# Interface mutations in a minibinder designed against ribonuclease VapC

The target was the bacterial ribonuclease VapC.

Target sequence: MRRVFLDTNVLLCAALQPDPRSDAARALLARGGVISVQVLNEFTAVARRKLRRPWPEVGRALAAIRTLCPAPQPLTLAVHDAALGLAETLGYTIDDALILASALEAGCDTLLSQDLQDGQMIEGRLTIRNPFAAP

Starting binder sequence: SEEIEELREELDAYDDDFEARIARVARRFREAFERGADEEELRAFAARLSAKIGTYLEFVLPPDRAGSEESREKRETLRSILNDVSGIAARLQ

The predicted pose of the binder on its target:
Amino acid sequence: MRRVFLDTNVLLCAALQPDPRSDAARALLARGGVISVQVLNEFTAVARRKLRRPWPEVGRALAAIRTLCPAPQPLTLAVHDAALGLAETLGYTIDDALILASALEAGCDTLLSQDLQDGQMIEGRLTIRNPFAAP
Amino acid sequence: SEEIEELREELDAYDDDFEARIARVARRFREAFERGADEEELRAFAARLSAKIGTYLEFVLPPDRAGSEESREKRETLRSILNDVSGIAARLQ
């Protein structure tokens, strides 16, 4: 059974950015992608601090996200420890390493992300894809 | 029950075709209801299914967007399924 992890930037595009990519991002969300508590926290931080969205709008977006992508991966010490290893070994930022570690812990074969290197394979089992890149 | 748990897993599984997934899940939910599956489990599942359909209709296929005939058909199909699920839920009380 295929598991696809959705990075924070995909969620932001789906919920808070009115542009052509928003329709594609919303469709990805509806396919039942995996998310994590780390992703929800980052979504909230970006929505509030950078995008200046009011709390009621952020709350509605988070509710829709959680309805479409239920049971977010918890942020655990095991995920944190794995992320530290990925950051040190592969040179990712800690925030990016946490996303990768969460996707690996959830057993995902694909991580959809706009900001990470399209096509890179992590630990021989997780492939990063940019869902907005031209075919 | 095993049947309701399988429905929950299918509802939340990754699938390229949301509408087809919802149609399959809704059909099996109706069949479980007709077989007299546990009413508490059916009620909880009906709420989950209704929330996902409703959120998709509002978030992915909002009525205020100029839509293709395909989008209209998808909206109509999903609304019909939502009405059927709601009717079953009302009978479960």

All structures and changes in binding described here were predicted by computation, and none was checked experimentally.

## 1. D12Q/D16N/F59L

Computed binding fell sharply with D12Q/D16N/F59L relative to the starting design, the initial baseline. Binder Asp12 had rested against target Pro70, and Asp16 had formed a salt bridge with target Arg31. Phe59, in helix 3, had occupied a largely hydrophobic target patch including Ala15, Leu29, Ala64 and Leu68. The variant could not be placed reliably on the target, and no single mutation could be blamed.

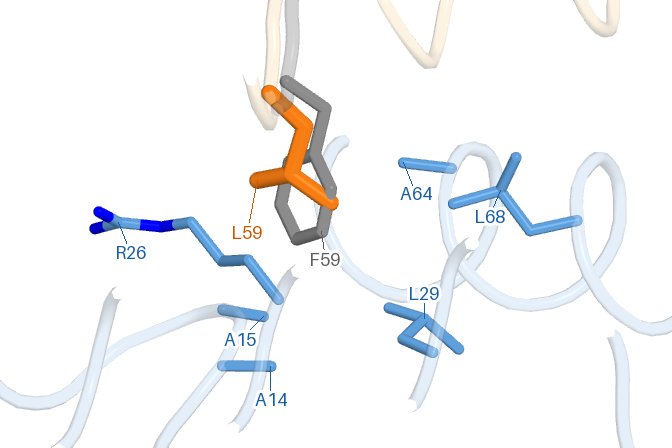
F59L near target Ala15, Leu29, Ala64 and Leu68, with the old side chain gray, the new one orange and target residues blue. Throughout, dashed lines are the polar contacts of just the one model drawn; the discussion ignores those that don't recur across predictions.

## 2. A13L/F18L/F59Q

A13L/F18L/F59Q was predicted to be very harmful. In the baseline, binder Ala13 only grazed the target, Phe18 in helix 2 lay against target Ala30, and Phe59 covered the hydrophobic patch. Removing both aromatic rings may have cost nonpolar packing, but no dependable complex was obtained to show this.

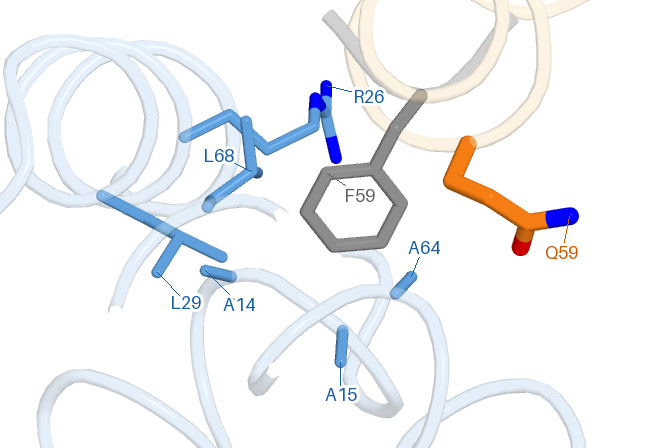
F59Q with target Ala14, Ala15, Arg26, Leu29, Ala64 and Leu68.

## 3. R21P

R21P was predicted to be harmless but offered no gain, and it was not kept. Binder Arg21, in helix 2, had hydrogen-bonded to the backbone of target Ala30, whereas proline made no lasting contact. The backbone hydrogen bond from binder Phe59 to target Arg26 also disappeared, suggesting that neither bond was essential.

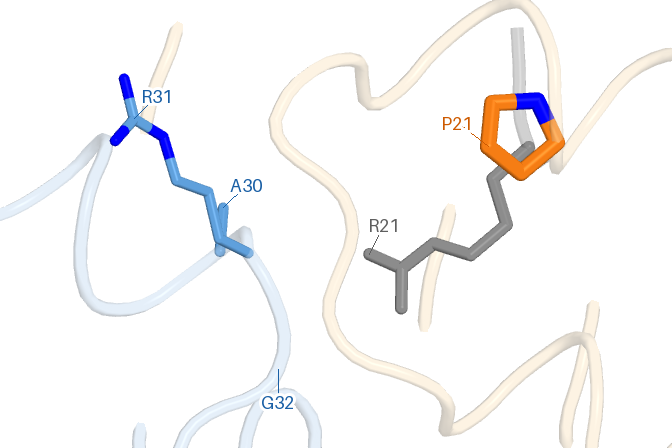
R21P beside target Ala30, Arg31 and Gly32.

## 4. Y14D

Y14D alone was expected to reduce affinity greatly. From a binder loop, Tyr14 had lain against target Val4 and Arg31 and hydrogen-bonded to the latter. The variant's binding mode was uncertain. Although aspartate complements arginine in charge, it probably could not replace the reach and broad surface of the ring.

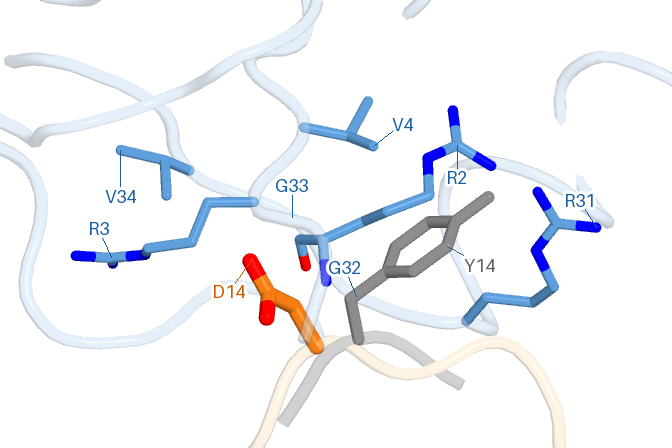
Y14D among target residues including Arg2, Val4, Arg31 and Gly32.

## 5. D12E/Y14F/T55Q

With D12E/Y14F/T55Q, computed binding went down. The mutations lengthened the binder's acidic side chain beside target Pro70, removed the Tyr14 hydroxyl, and enlarged residue 55 in helix 3, where threonine had fitted against target Ala64, Thr67 and Leu68. Lost hydrogen bonding or crowding was plausible, but no reliable arrangement emerged to distinguish them.

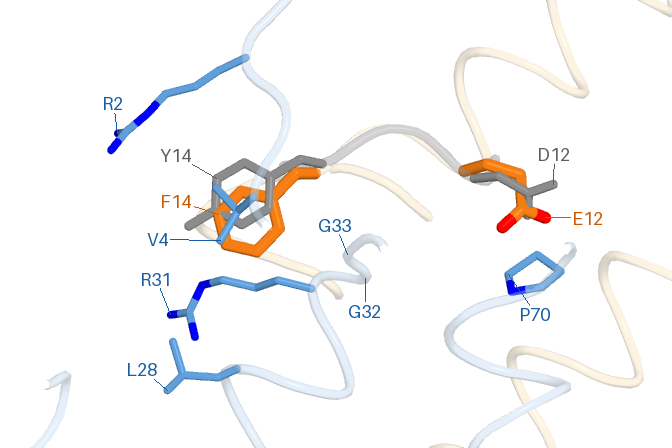
Y14F and D12E with target Arg2, Val4, Arg31 and Pro70.

## 6. D16E/F59Q/R65K

D16E/F59Q/R65K left computed binding about level and was not adopted. Binder Glu16 formed a salt bridge with target Arg2 instead of Arg31, which it still touched, and Lys65 preserved the bridge to target Asp23. Gln59 kept the backbone hydrogen bond to target Arg26 but packed only against Ala64. The Phe59 ring was thus dispensable in this setting, so either the accompanying mutations compensated or A13L and F18L accounted for much of the loss in variant 2.

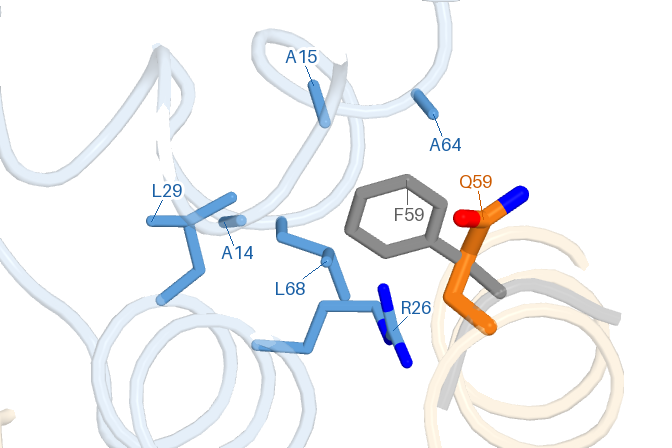
F59Q shown with target Ala15, Arg26, Leu29, Ala64 and Leu68.

## 7. K52R

K52R was predicted to be harmful. Binder Lys52, in helix 3, had only brushed target Thr67, Leu68 and Pro70, and arginine preserved its charge. The variant had no well-defined bound position, and these faint contacts did not explain the loss.

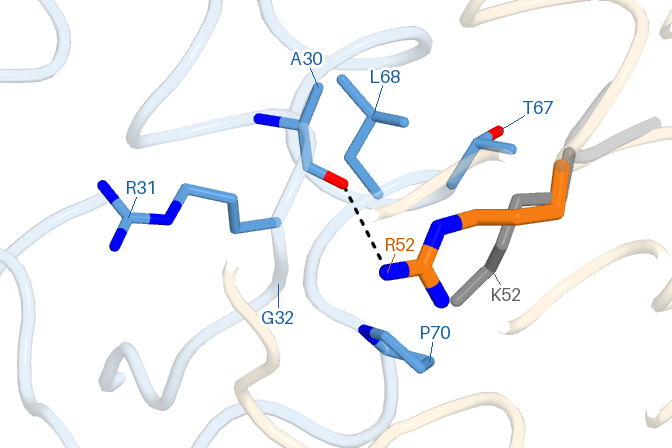
K52R near target Thr67, Leu68 and Pro70.

## 8. D12N/A13G/T55A

Predicted affinity declined with D12N/A13G/T55A. The binder lost a charge near target Pro70, gained a flexible glycine in its loop, and offered a smaller side chain to target Ala64, Thr67 and Leu68. A looser loop or thinner packing could have been responsible, although the modelled complex was too uncertain to tell.

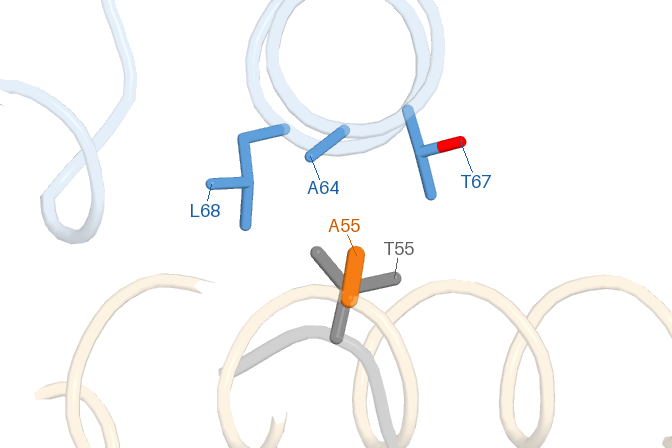
T55A facing target Ala64, Thr67 and Leu68.

## 9. D15L/R21L/A51S

D15L/R21L/A51S was expected to reduce affinity. Binder Asp15 had shared a backbone-to-backbone hydrogen bond with target Arg31, while Ala51 scarcely reached target Thr67. No trustworthy complex was obtained. Because R21P had been tolerated, losing the bond from binder Arg21 to target Ala30 was unlikely to be the whole cause.

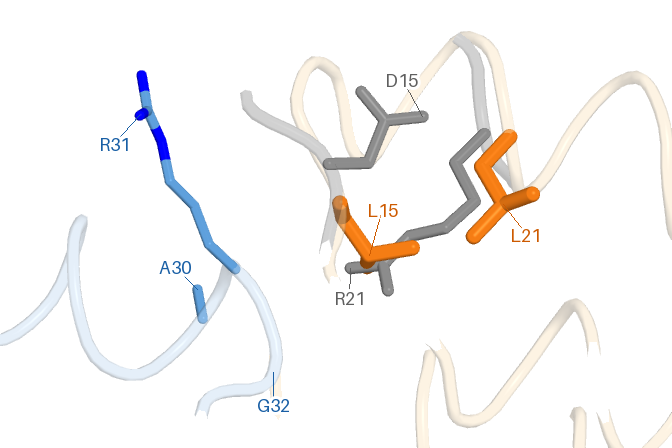
D15L and R21L alongside target Ala30, Arg31 and Gly32.

## 10. D15H/F18L/T55N

A large drop in computed binding followed D15H/F18L/T55N. Binder residues 15 and 18 had met target Arg31 and Ala30, respectively, and asparagine at 55 lacked the methyl group that threonine could present near target Leu68. Both regions may have suffered, but the new contacts could not be established.

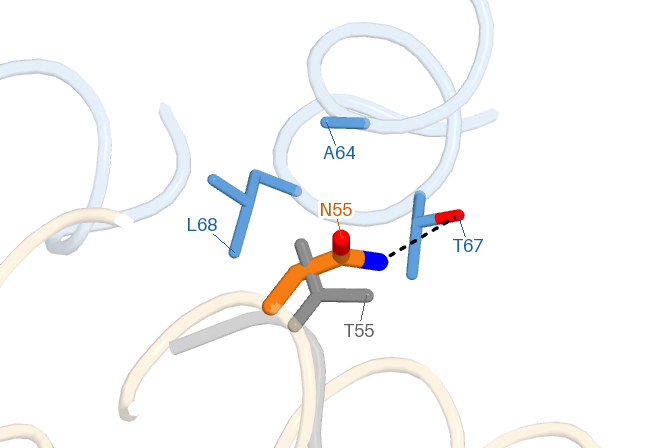
T55N with target Ala64, Thr67 and Leu68.

## 11. V60I

V60I was expected to enhance affinity and became the baseline. In binder helix 3, Val60 had leaned only on target Arg26, whereas isoleucine also reached Ala30 and Leu68. The extra carbon probably filled nonpolar space between the target helices. This apparently outweighed the loss of binder Phe18's packing with target Ala30 and of Phe59's contacts with target Arg26.

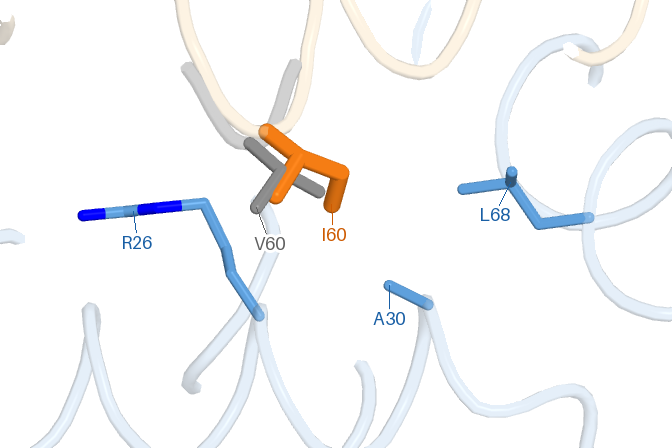
V60I with target Arg26, Ala30 and Leu68.

## 12. F59Y

Adding F59Y to the V60I baseline lowered computed binding. Binder Phe59 had contacted target Ala15, Leu29 and Ala64. Tyrosine instead lay against target Ala61 and Ala64 and hydrogen-bonded to the backbone of target Arg60. In this background, the new bond seemed not to repay the move away from Ala15 and Leu29.

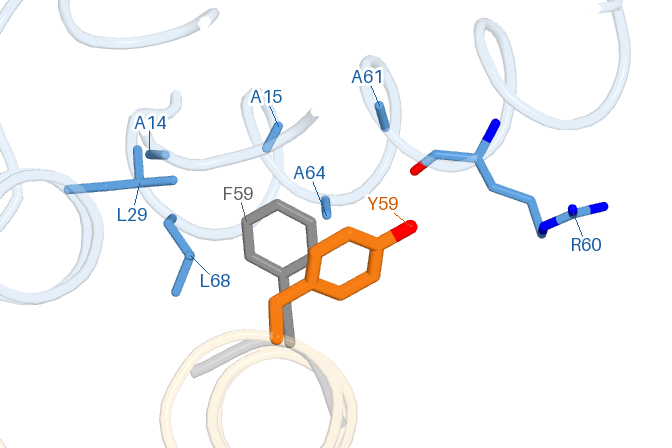
F59Y among target Ala15, Leu29, Arg60, Ala61 and Ala64.

## 13. E9Q/Y14R/F18Q

The combination E9Q/Y14R/F18Q was predicted to be harmful. Binder Arg14 retained packing with target Val4, Arg31 and Gly32 and bonded to the Gly32 backbone, but its positive charge near Arg31 may have been repulsive. Binder Gln18 gained hydrogen bonds to the backbone of target Ala30 and Arg31, while Arg21 lost its own. Gln9 made no persistent contact.

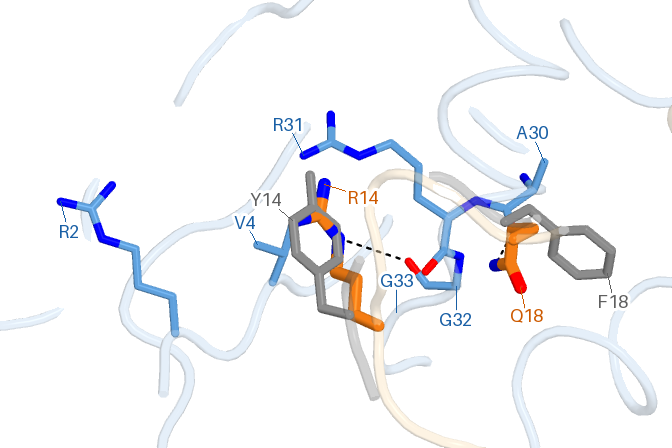
Y14R and F18Q near target Val4, Ala30, Arg31 and Gly32.

## 14. D15S/F59Y/G67R

Computed binding rose sharply with D15S/F59Y/G67R, and all three mutations entered the baseline. Binder Ser15 kept the main-chain bond to target Arg31, and loop residue Arg67 had no stable target partner. Tyr59 contacted target Ala61 and Ala64 and, unlike in variant 12, Ala15. Binder Tyr14 gained packing with target Arg2, and Phe18 regained it with target Ala30. Since F59Y alone had been unfavorable, the gain presumably required D15S, G67R or both, perhaps through altered loop conformation.

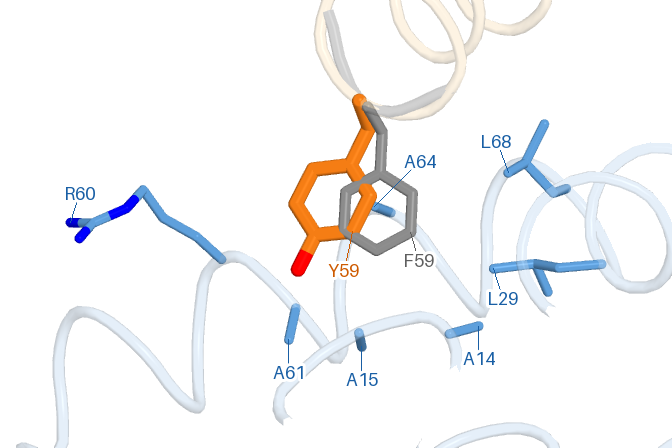
F59Y shown with target Ala15, Leu29, Ala61, Ala64 and Leu68.

## 15. R48Q/K52Y/T55A

R48Q/K52Y/T55A, all in binder helix 3, was expected to reduce affinity severely. Tyr52 settled against target Leu68, but Ala55 no longer reached target Ala64. Binder Asp12 lost its packing with target Pro70, and the faint contacts of residues 48 and 52 with that proline also vanished. These losses may together have loosened this side of the interface.

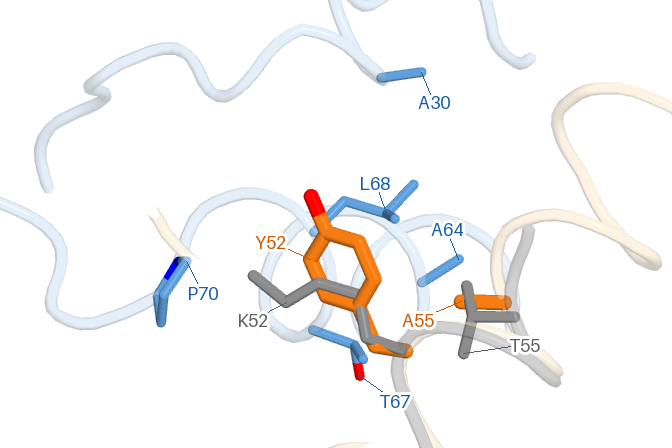
T55A and K52Y with target Ala64, Thr67, Leu68 and Pro70.

## 16. K52I/Y56H/I60V

Computed binding went down steeply with K52I/Y56H/I60V. Binder Ile60 had spanned target Arg26, Leu29, Ala30 and Leu68, of which valine retained only Arg26. His56 merely skimmed target Ala30, where tyrosine had packed, and Ile52 remained peripheral. Binder Tyr14 also lost its hydrogen bond to target Arg31. Variant 11 suggested that the return to valine contributed, though its share was unknown.

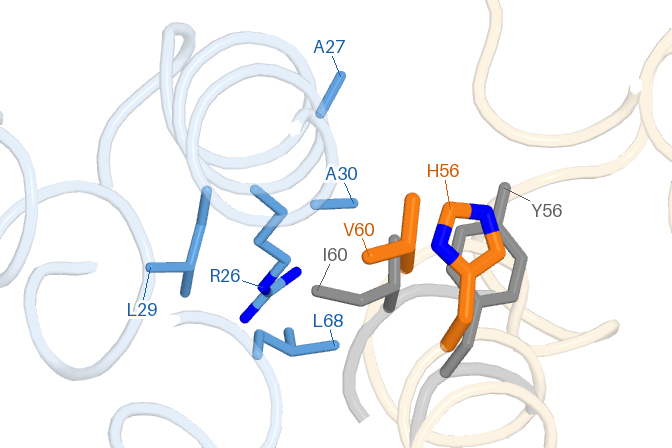
I60V and Y56H beside target Arg26, Leu29, Ala30 and Leu68.

## 17. F18P/K52Y/R65V

F18P/K52Y/R65V was predicted to be helpful and was carried forward. Binder Pro18 touched target Arg31 as well as Ala30, and Tyr52 turned a glancing contact with target Leu68 into packing. Loop residue Val65 hardly met the target but removed a positive charge near its Arg26. Binder Tyr14 switched its hydrogen bond from target Arg31 to Arg2, and Asp16 lost its salt bridge. Added packing, reduced repulsion or both may have produced the gain.

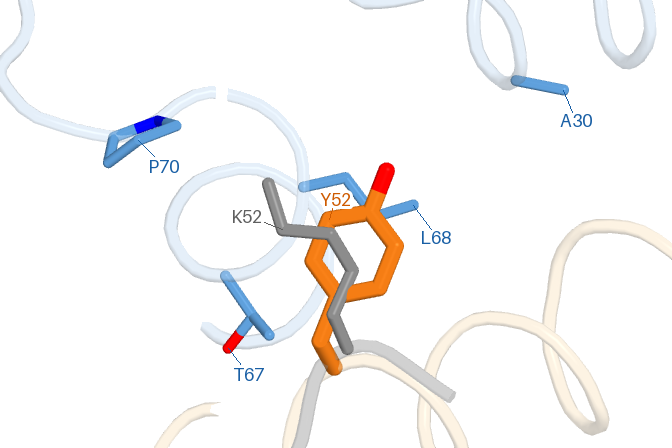
K52Y with target Ala30, Thr67, Leu68 and Pro70.

## 18. A13S

A13S was predicted to be neutral and was not retained. Like alanine, binder Ser13 stayed at the rim, only lightly touching target Met1 and Arg31, so its hydroxyl probably had little to add. Binder Tyr59 lost contact with target Ala15 at no evident cost.

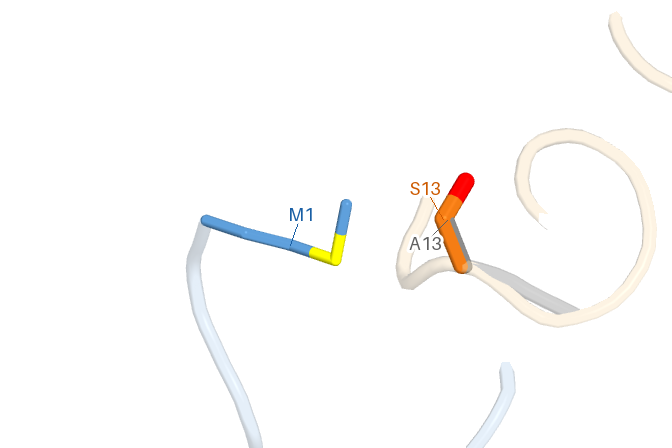
A13S near target Met1.

## Final design and predicted preferences of the target

Variant 17 was the best design overall. It carried D15S/F18P/K52Y/F59Y/V60I/R65V/G67R and had a confidently modelled interface, with computed binding far above that of the start.

Final binder sequence: SEEIEELREELDAYSDDPEARIARVARRFREAFERGADEEELRAFAARLSAYIGTYLEYILPPDVARSEESREKRETLRSILNDVSGIAARLQ

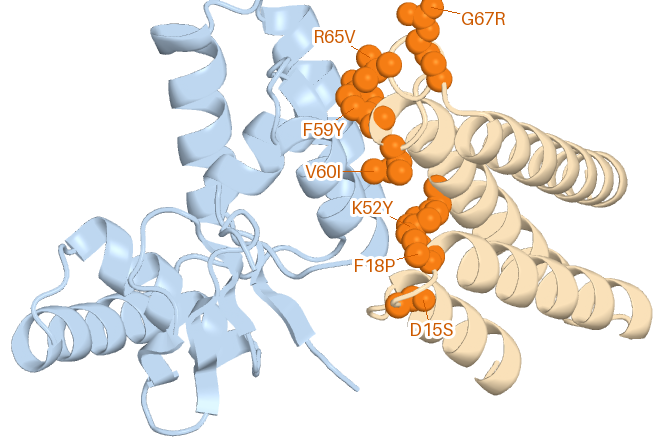
The final complex, with the target pale blue, the binder pale orange and side chains that differ from the start as orange spheres.

The predictions favored close nonpolar packing of binder helix 3 against target Leu29, Ala30, Ala64 and Leu68. The clearest preference was for isoleucine over valine at binder position 60. Thr55 and Tyr56 appeared worth keeping, since every variant that replaced either fared worse, although always alongside other mutations. Tyrosine suited positions 52 and 59 only in certain combinations.

In the binder loop facing target Arg2, Val4 and Arg31, the predictions favored tyrosine at 14, which offered both a ring and a hydroxyl. Serine at 15, which preserved the backbone bond, proline at 18 and an uncharged valine at 65 each belonged to a favorable set. The Arg21 hydrogen bond and Asp16 salt bridge of the binder seemed dispensable. The predictions argued against aspartate at 14, arginine at 52 and F59Y on its own, and more tentatively against placing positive charge next to target Arg26 or Arg31.